# Design review: a nanobody against a DUF4288 protein

The target was a DUF4288 domain-containing protein from Rhizobiaceae.

Target sequence, possibly one domain of the protein: MTTLYAYEVSPITNPDRLYFAATLDECRSAAQQQRSELRDDPEYGEVEPMPIYRVNMEIPDLQTLLDGLNNGDDLTNAIIIDRTLVETVSD

Starting nanobody, numbered sequentially along its chain: QLQLVESGGGLVQAGGSMRLSCAASGSISISIDGWHRQAPGKQRELVAAILVDQTIYDDSVKGRFTISRDNTKNTVYLQMNSLKVEDTAVYYCARYDFFGGGKTYWGQGTQVTVSS

A model of the two together, with the target as the first chain:
């Protein structure tokens, strides 16, 4: 099982746009950097609070992978074991 | 559009080694990357797959083949050792991008021929 961290840029207006990092600290720093960039963009609207999730993942078994790759099945539910909110980045 | 390009195939003697490369153009994301192969008259089969630091292998290649990924080059490798005539096939890399809407991307394939 592999654990990564992800922040969500616009959970209210454009949910499920996730950006991943290996550690919570790296994820927090990346979110803070993107918030700074978005605040400086005059064409961007309000910068929403950005949740950070801990995401646990597992590679599916061989048959599940083969079926998904050949048939276009959605493998997300087989790959993501859980996603837990661990903090929210705001100003 | 994400594009996958295989390289490294060719002719090799049984018992030999070969390394395949699969370079991706486009953004780096979290994905499952895999190598598949198809011999003449046979169905395409999954040989190996990698997700971050997790790997799986078909039983016919365990201990002989190693999949790896270099994220700085956006490239996936298949190191093939102790090659056998039955490993002869067209090898395809594939990427499943479950955060990009569940899309599967396929390379064009590279021929591997193992001679006795």
């Amino acid at each position: 099982m592999t654990t990564l961290y992800a922040y969500e840029v616009s959970p209210i207006t454009n949910p499920d746009r996730l950006y991943f990092a290996a550690t919570l600290d790296e994820c927090r720093s990346a979110a803070q950097q993107q918030r700074s960039e978005l605040r400086d963009d005059p064409e961007y609207g309000e910068v929403e609070p950005m949740p950070i999730y801990r995401v646990n993942m597992e590679i599916p078994d061989l048959q599940t992978l083969l079926d998904g790759l050949n048939n276009g099945d959605d493998l997300t539910n087989a790959i993501i074991i859980d996603r837990t909110l661990v903090e929210t980045v705001s100003d | 559009q994400l594009q996958l390009v295989e390289s490294g195939g060719g002719l090799v003697q049984a018992g030999g080694s070969m390394r395949l490369s699969c370079a991706a153009s486009g953004s780096i994301s979290i994905s499952i990357d895999g190598w598949h192969r198809q011999a003449p008259g046979k169905q395409r089969e999954l040989v190996a797959a990698i997700l971050v630091d997790q790997t799986i292998y078909d039983d016919s290649v365990k201990g002989r083949f190693t999949i790896s990924r270099d994220n700085t080059k956006n490239t996936v490798y298949l190191q093939m050792n102790s090659l056998k005539v039955e490993d002869t096939a067209v090898y395809y890399c594939a990427r499943y991008d479950f955060f990009g809407g569940g899309k599967t991307y396929w390379g064009q394939g590279t021929q591997v021929t193992v001679s006795s």

All structures and changes in binding described here were predicted, not measured.

## Step 1: Gln54→Trp

The binder's Gln54, in CDR2, lay against target Met1, Glu58 and Ile59 and hydrogen-bonded to Thr2 and the backbone of Met57 and Ile59. The Gln54→Trp mutation was predicted to compromise affinity severely, so the starting design remained the parent. No reliable pose emerged for the variant. A bulky indole probably could not replace an amide that both donates and accepts hydrogen bonds.

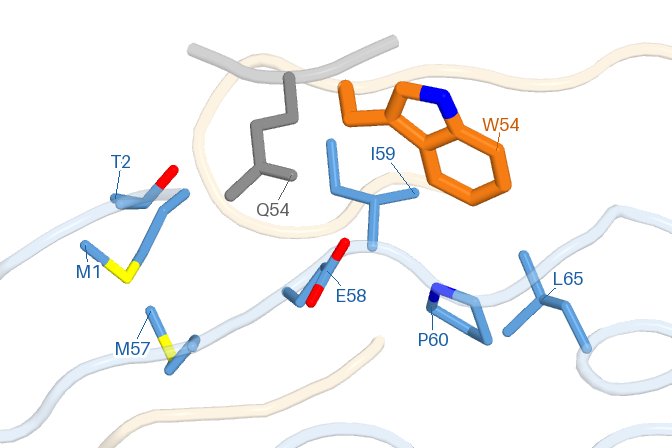
Gln54→Trp, with the old side chain in gray, the new one in orange and target residues, including Thr2, Met57 and Ile59, in blue. Dashes in these pictures mark polar contacts in a single prediction; the discussion ignores those that don't recur across predictions.

## Step 2: Leu51→Lys

Leu51, also in the binder's CDR2, rested on target Ile59. Leu51→Lys was expected to weaken binding greatly and was dropped. The variant could not be placed on the target with confidence, plausibly because a charged amine is costly to bury beside a hydrophobic side chain.

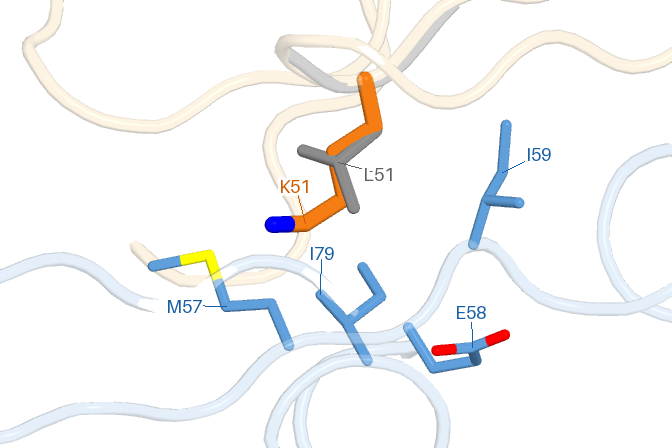
Leu51→Lys laid onto the parent's pose, near target Met57, Glu58, Ile59 and Ile79.

## Step 3: Leu51→Arg/Gln54→His

This step changed both of those CDR2 residues, which shared target Ile59 as a packing partner. Under Leu51→Arg/Gln54→His, predicted affinity fell steeply, and the parent was kept. No dependable complex was obtained. Added charge at position 51 and disrupted hydrogen bonding at position 54 could each have contributed, but their effects could not be separated.

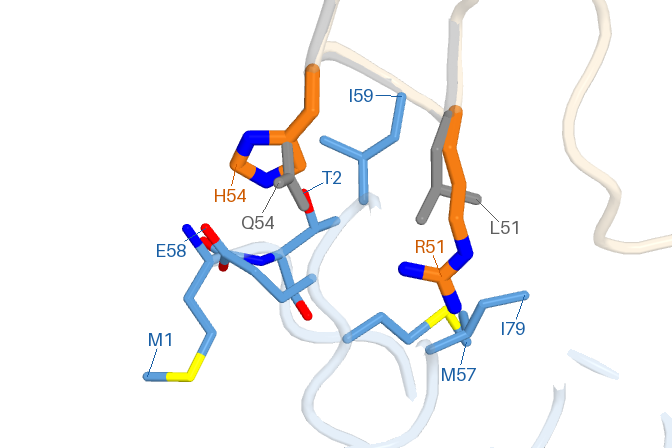
Leu51→Arg/Gln54→His laid onto the parent's pose, with target Thr2, Met57, Ile59 and Ile79.

## Step 4: Gln54→Arg/Phe99→His

The binder's Gln54 bonded to target Thr2, Met57 and Ile59, while Phe99 in CDR3 sat against target Leu18, Phe20 and Ile80. With Gln54→Arg/Phe99→His, modelled binding deteriorated relative to the parent, and the pair was set aside. The bound arrangement was uncertain. Separate parts of the interface had been altered together, so neither mutation could be blamed alone.

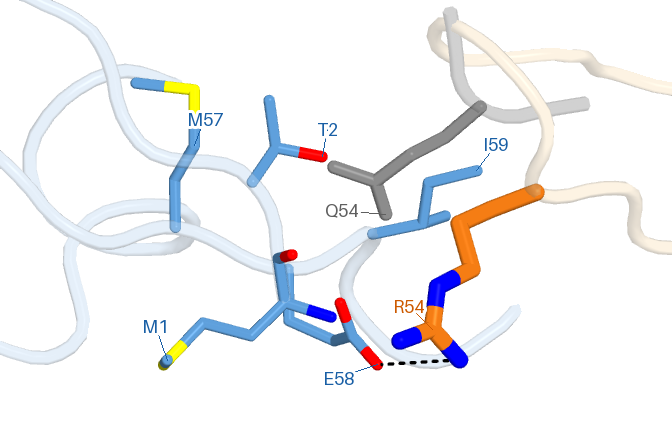
Gln54→Arg, one mutation of the pair, beside target Met1, Thr2, Met57, Glu58 and Ile59.

## Step 5: Ala49→Phe

The methyl group of Ala49, in CDR2, only grazed target Ile59 and Leu65. Ala49→Phe was computed to be an affinity-enhancing change, and the variant became the parent.

The new ring packed against both residues, probably filling hydrophobic space that alanine had left open. Other contacts rearranged: binder Ser29 reached target Phe20, binder Leu51 reached Met57, and framework Leu46 moved from target Leu62 to Leu69. Binder Ile32 lost its hold on target Leu65 and Ile79.

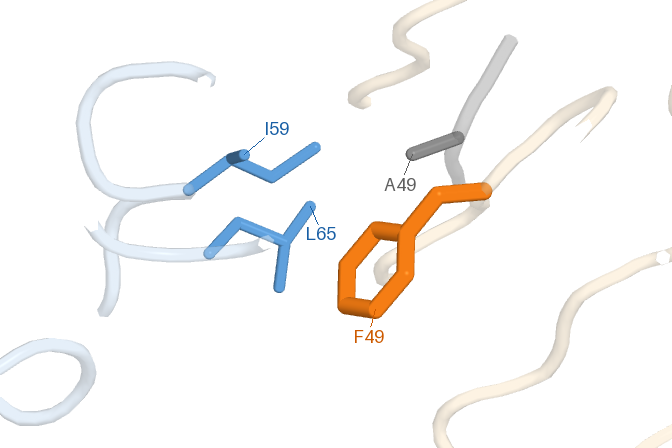
Ala49→Phe with target Ile59 and Leu65.

## Step 6: Phe98→Leu

In the new parent, Phe98 of CDR3 lay across the target's helical residues Leu69, Leu75 and Ile79. The Phe98→Leu mutation compromised predicted affinity and was not kept. Leucine retained only Ile79, and binder Phe49 lost target Ile59, although binder Ile32 regained some packing. In this pose, the smaller side chain apparently could not span the patch that the ring had covered.

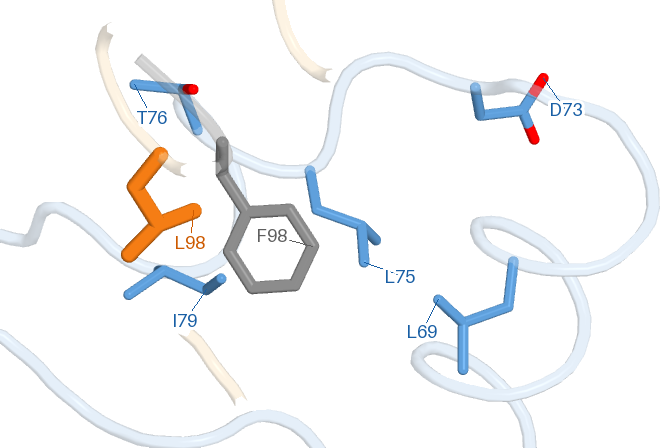
Phe98→Leu among target Leu69, Leu75, Thr76 and Ile79.

## Step 7: Phe98→Ile

Isoleucine next replaced the same ring over target Leu69, Leu75 and Ile79. The prediction was that Phe98→Ile weakened binding, so the parent stood. Ile98 touched target Ile79 and Ile80 and hydrogen-bonded through its backbone to Thr76. These contacts seemingly did not make up for leaving Leu69 and Leu75, or for binder Phe49 again slipping off target Ile59.

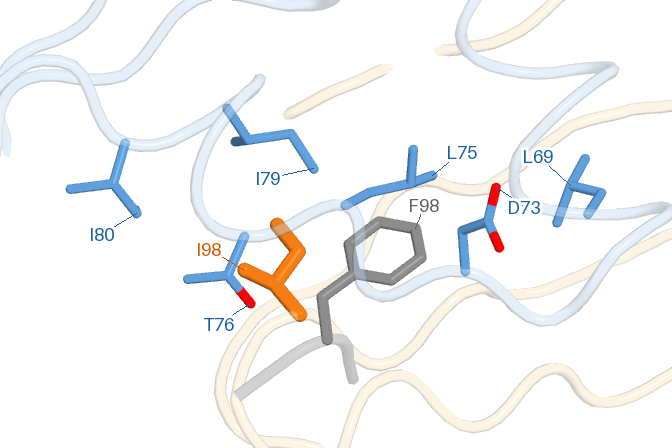
Phe98→Ile with target Leu69, Leu75, Thr76, Ile79 and Ile80.

## Step 8: Phe99→Ile

The parent's Phe99 contacted target Leu18, Phe20, Thr76 and Ile80, and its backbone hydrogen-bonded to Arg17. Under Phe99→Ile, computed affinity went down, and the mutation was discarded. Ile99 merely brushed target Tyr19, and binder Ser29 came away from Phe20. The likely cost was that the old contacts were surrendered with almost nothing at this position to replace them.

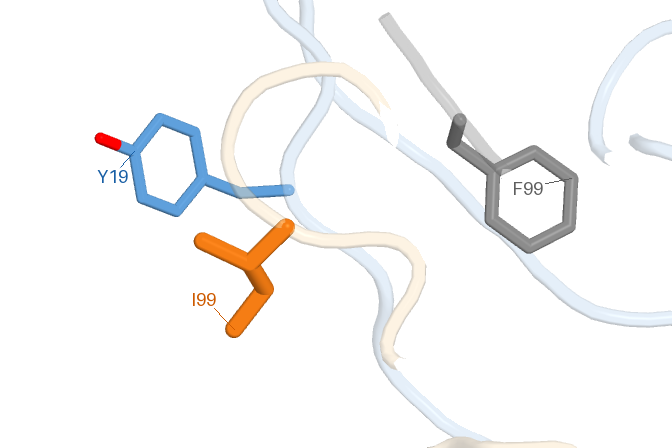
Phe99→Ile near target Tyr19, with the parent laid onto the new pose.

## Step 9: Phe98→Met

This step put flexible methionine where binder Phe98 met target Leu69, Leu75 and Ile79. With Phe98→Met, predicted binding deteriorated sharply, and the parent was retained. Met98 held only Ile79, again suggesting poor coverage of the helical patch. Leucine had kept the same contact, however, so the contacts did not explain why methionine fared so much worse.

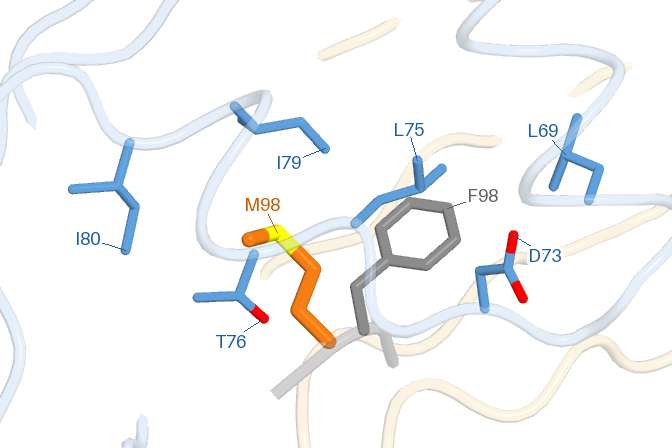
Phe98→Met beside target Leu69, Leu75, Ile79 and Ile80.

## Step 10: Asp97→Ala/Phe98→Ser

In CDR3, Asp97 formed a salt bridge with target Arg17, while Phe98 covered the helical patch. Asp97→Ala/Phe98→Ser was predicted to be a strongly affinity-reducing change and went no further. No trustworthy pose was found. Removing a charge pair and a large hydrophobic surface together may have left the loop without an anchor, though the share of each was unknown.

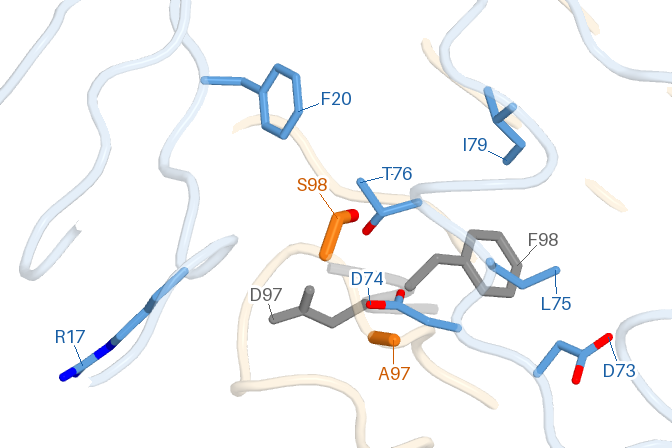
Asp97→Ala/Phe98→Ser with target Arg17, Phe20, Leu75 and Ile79.

## Step 11: Phe99→Ser

Small, polar serine replaced the binder ring that lay against target Leu18, Phe20, Thr76 and Ile80. The Phe99→Ser mutation boosted predicted affinity and was carried forward with Phe49.

The pose shifted. Ser99 sat against target Tyr19 and hydrogen-bonded to the backbone of Phe20, in a strand. Binder Phe49 traded target Ile59 for Leu69, while binder Ile32 and Leu46 recovered target Leu65 and Leu62, respectively. Unlike isoleucine, serine offered the strand a hydroxyl, and its small size may have let the loop settle closer.

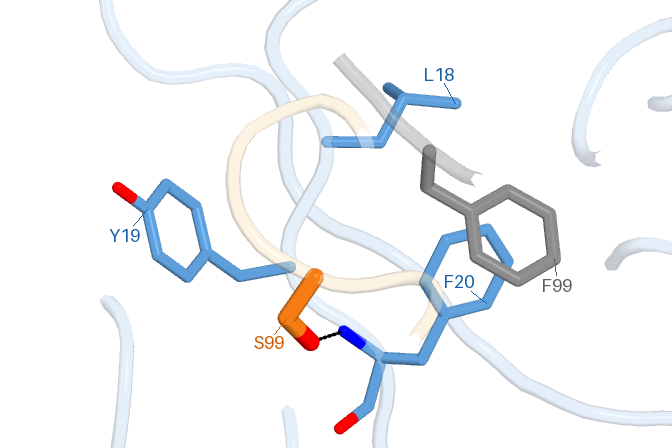
Phe99→Ser with target Leu18, Tyr19 and Phe20, the earlier binder laid onto the new pose.

## Step 12: Gln54→Tyr

After the shift, binder Gln54 still hydrogen-bonded to target Thr2 and the backbone of Met57 and Ile59. Gln54→Tyr was expected to weaken binding drastically and was rejected. As with tryptophan, no convincing complex resulted. Tyrosine can form hydrogen bonds, but its long, rigid ring probably put the hydroxyl beyond the partners that glutamine reached.

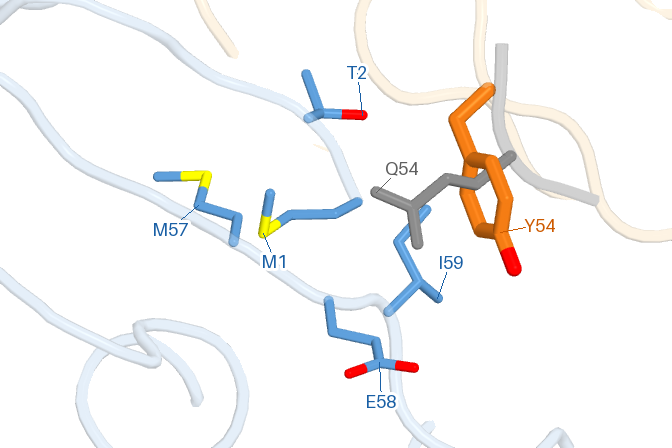
Gln54→Tyr beside target Met1, Thr2, Met57, Glu58 and Ile59.

## Step 13: Tyr96→Phe

Tyr96 of CDR3 leaned on target Leu75 and hydrogen-bonded to Asp74, Thr76 and the backbone of Leu75 and Thr76. Under Tyr96→Phe, predicted affinity held roughly steady, and the parent kept its tyrosine.

Phe96 packed against target Asp74 and Leu75 without those bonds. Framework Arg44 gained a hydrogen bond to target Asn70, while binder Phe98 lost contact with Thr76. The hydroxyl's bonds may have done little more than repay the cost of taking it out of water.

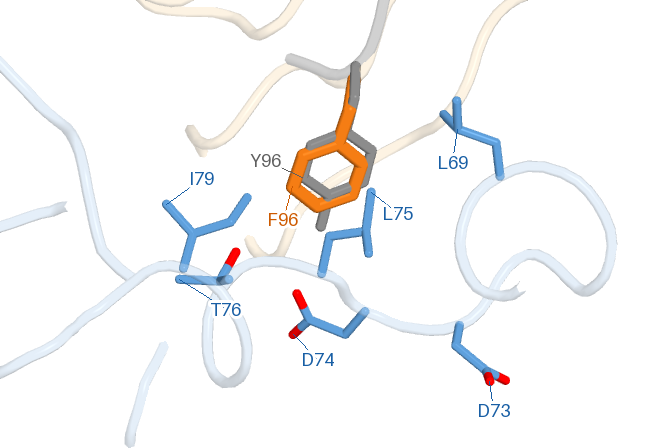
Tyr96→Phe among target Leu69, Asp74, Leu75 and Thr76.

## Step 14: Ile50→Ala/Gly100→Leu

Ile50 in CDR2 scarcely reached target Ile59, whereas Gly100 in CDR3 shared a backbone-to-backbone hydrogen bond with target Leu18. With Ile50→Ala/Gly100→Leu, modelled binding fell far below the parent's, and both mutations were dropped.

Ala50 remained marginal, and Leu100 made no stable target contact. Losing the strand bond was a plausible cause, since glycine permits backbone shapes that leucine resists. A smaller residue at position 50 could also have disturbed the nanobody's own packing.

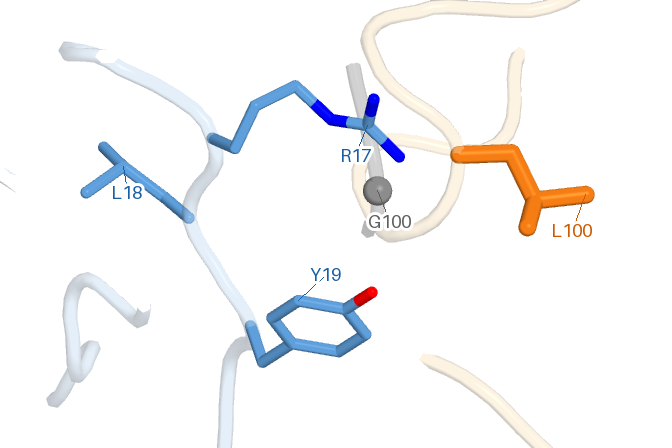
Gly100→Leu, one mutation of the pair, with target Arg17, Leu18 and Tyr19.

## Step 15: Gln54→Asn

This mutation kept the binder amide that bonded to target Thr2, Met57 and Ile59 but shortened its reach by a methylene. Gln54→Asn was computed to be an affinity-reducing change and was not adopted. Asn54 touched Ile59 but made none of the hydrogen bonds, and binder Tyr96 lost its bonds to target Thr76. The site appeared to depend on side-chain length as well as chemistry.

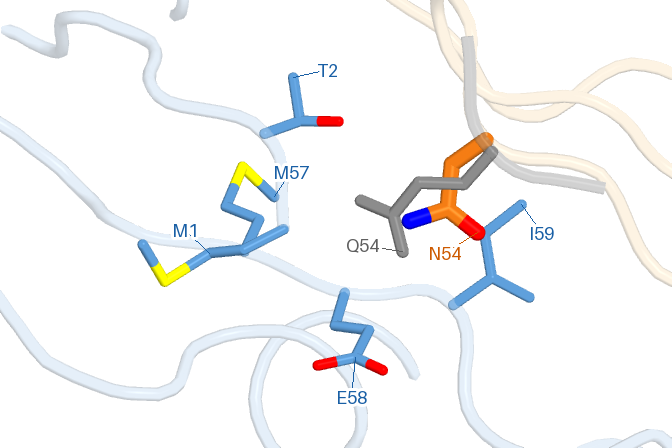
Gln54→Asn near target Thr2, Met57, Glu58 and Ile59.

## Step 16: Ile50→Phe/Gly101→Met

Both binder residues were peripheral: Ile50 skimmed target Ile59, and Gly101 in CDR3 lay just within reach of target Leu18 and Asp74. The Ile50→Phe/Gly101→Met pair compromised predicted affinity, leaving the parent in place.

Phe50 came no more into play than isoleucine had, and Met101 found no lasting partner, although binder Tyr96 gained target Leu69. The contacts did not account for the decline. Strain within the binder was one possibility.

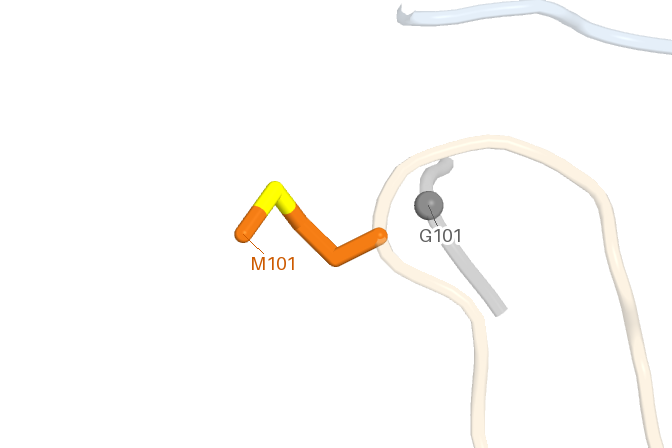
Gly101→Met, with no target residue close enough to be drawn.

## Step 17: Ile32→Leu/Phe98→Leu

Ile32 in CDR1 touched target Leu65 and Ile79, while binder Phe98, in the shifted pose, lay against target Phe20, Met57, Thr76 and Ile79. The prediction was that Ile32→Leu/Phe98→Leu strengthened binding, and both mutations joined the parent.

Leu32 packed against target Ile59 and Leu65. Leu98 kept Phe20 and Met57 and hydrogen-bonded through its backbone to Thr76, and binder Val52 picked up target Leu4. Phe98→Leu alone had been unfavorable in step 6, when the position faced different target residues. The new surroundings, the accompanying Leu32 or both could have explained the difference, so neither mutation could be credited alone.

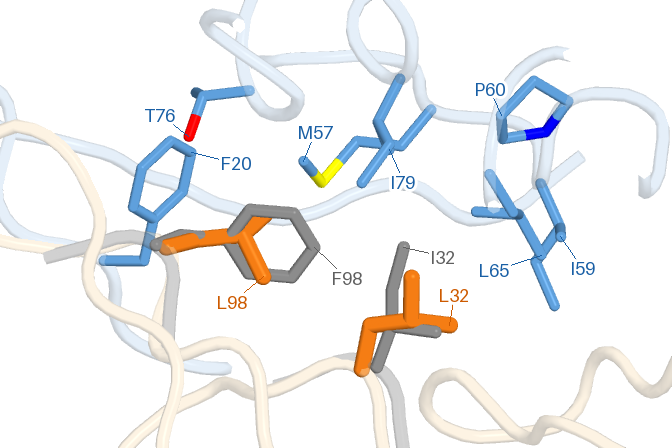
Ile32→Leu/Phe98→Leu with target Phe20, Met57, Ile59, Leu65, Thr76 and Ile79.

## Step 18: Gln54→Arg

Arginine was now tried alone at binder Gln54, which still lay against target Glu58 and Ile59 and bonded to Thr2, Met57 and Ile59. Under Gln54→Arg, computed affinity went down, so glutamine stayed. Arg54 touched target Met1 and Ile59 but lost the hydrogen bonds. That loss probably outweighed the contacts that binder Tyr96 gained with target Asp74 and Ile79.

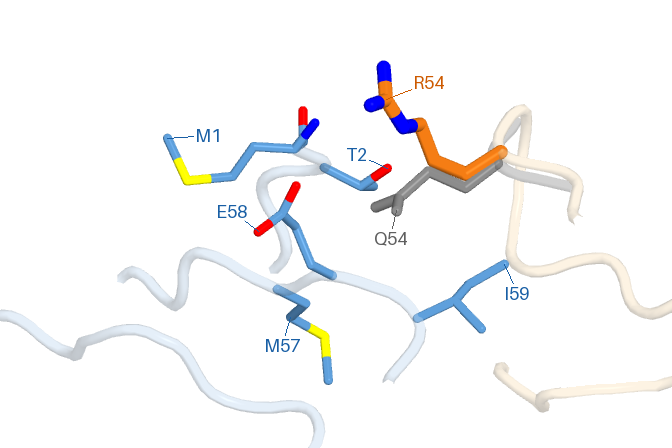
Gln54→Arg with target Met1, Thr2, Met57, Glu58 and Ile59.

## Step 19: Leu32→Arg

The parent's Leu32 nestled against target Ile59 and Leu65. With Leu32→Arg, predicted binding deteriorated greatly, and the mutation was discarded. The variant had no well-defined placement on the target. A long, charged side chain was probably hard to accommodate on this nonpolar surface.

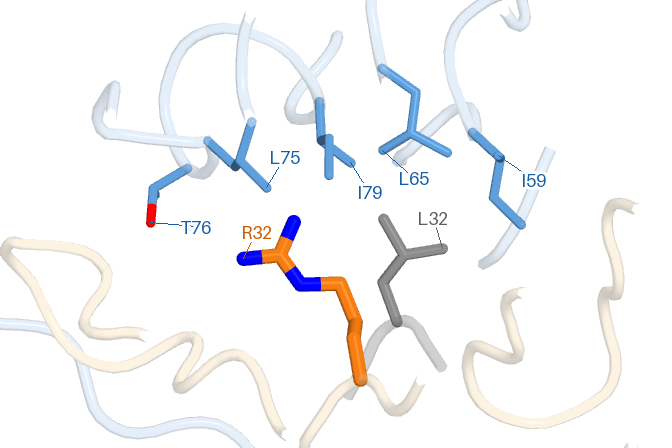
Leu32→Arg among target Ile59, Leu65, Leu75, Thr76 and Ile79.

## The resulting design

The best design came from step 17 and carried Ile32→Leu/Ala49→Phe/Phe98→Leu/Phe99→Ser. It was predicted to bind far better than the starting nanobody, and its interface was modelled with confidence.

Final sequence: QLQLVESGGGLVQAGGSMRLSCAASGSISISLDGWHRQAPGKQRELVAFILVDQTIYDDSVKGRFTISRDNTKNTVYLQMNSLKVEDTAVYYCARYDLSGGGKTYWGQGTQVTVSS

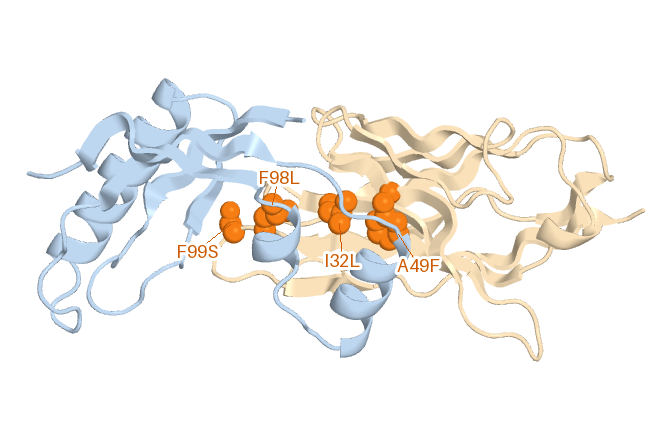
The whole final complex, with the target in pale blue, the binder in pale orange and the side chains that differ from the start as orange spheres.

## What the predictions favored for this target

The predictions favored hydrophobic cover for target Ile59 and the helix bearing Leu62, Leu65, Leu66 and Leu69. Binder Leu32, Phe49, Leu51 and Ile56 supplied it, together with framework Leu46 and Trp106. Enlarging position 49 from alanine to phenylalanine helped on its own. Binder Ile30 and Val52 extended the packing to the target's strands around Leu4, but were never varied.

Polar contacts seemed to count most where they met the target's strands and adjoining backbone. Binder Gln54 was preferred to every replacement, apparently because its amide reached target Thr2, Met57 and Ile59 together. In CDR3, small Ser99 and Gly100 bonded to the backbone of target Phe20 and Leu18, respectively. Binder position 96 accepted tyrosine or phenylalanine about equally. Position 98 favored a hydrophobic side chain matched to its context: phenylalanine in the earlier pose, with leucine succeeding only alongside Ser99 and Leu32.

The predictions argued against positive charge at binder positions 32 and 51, against replacing Gln54, and against giving up a CDR3 ring without good contacts in return. Bulky replacements for Gly100 or Gly101, changes to Ile50 and removal of Asp97 also looked best avoided, although each was tested only as part of a pair.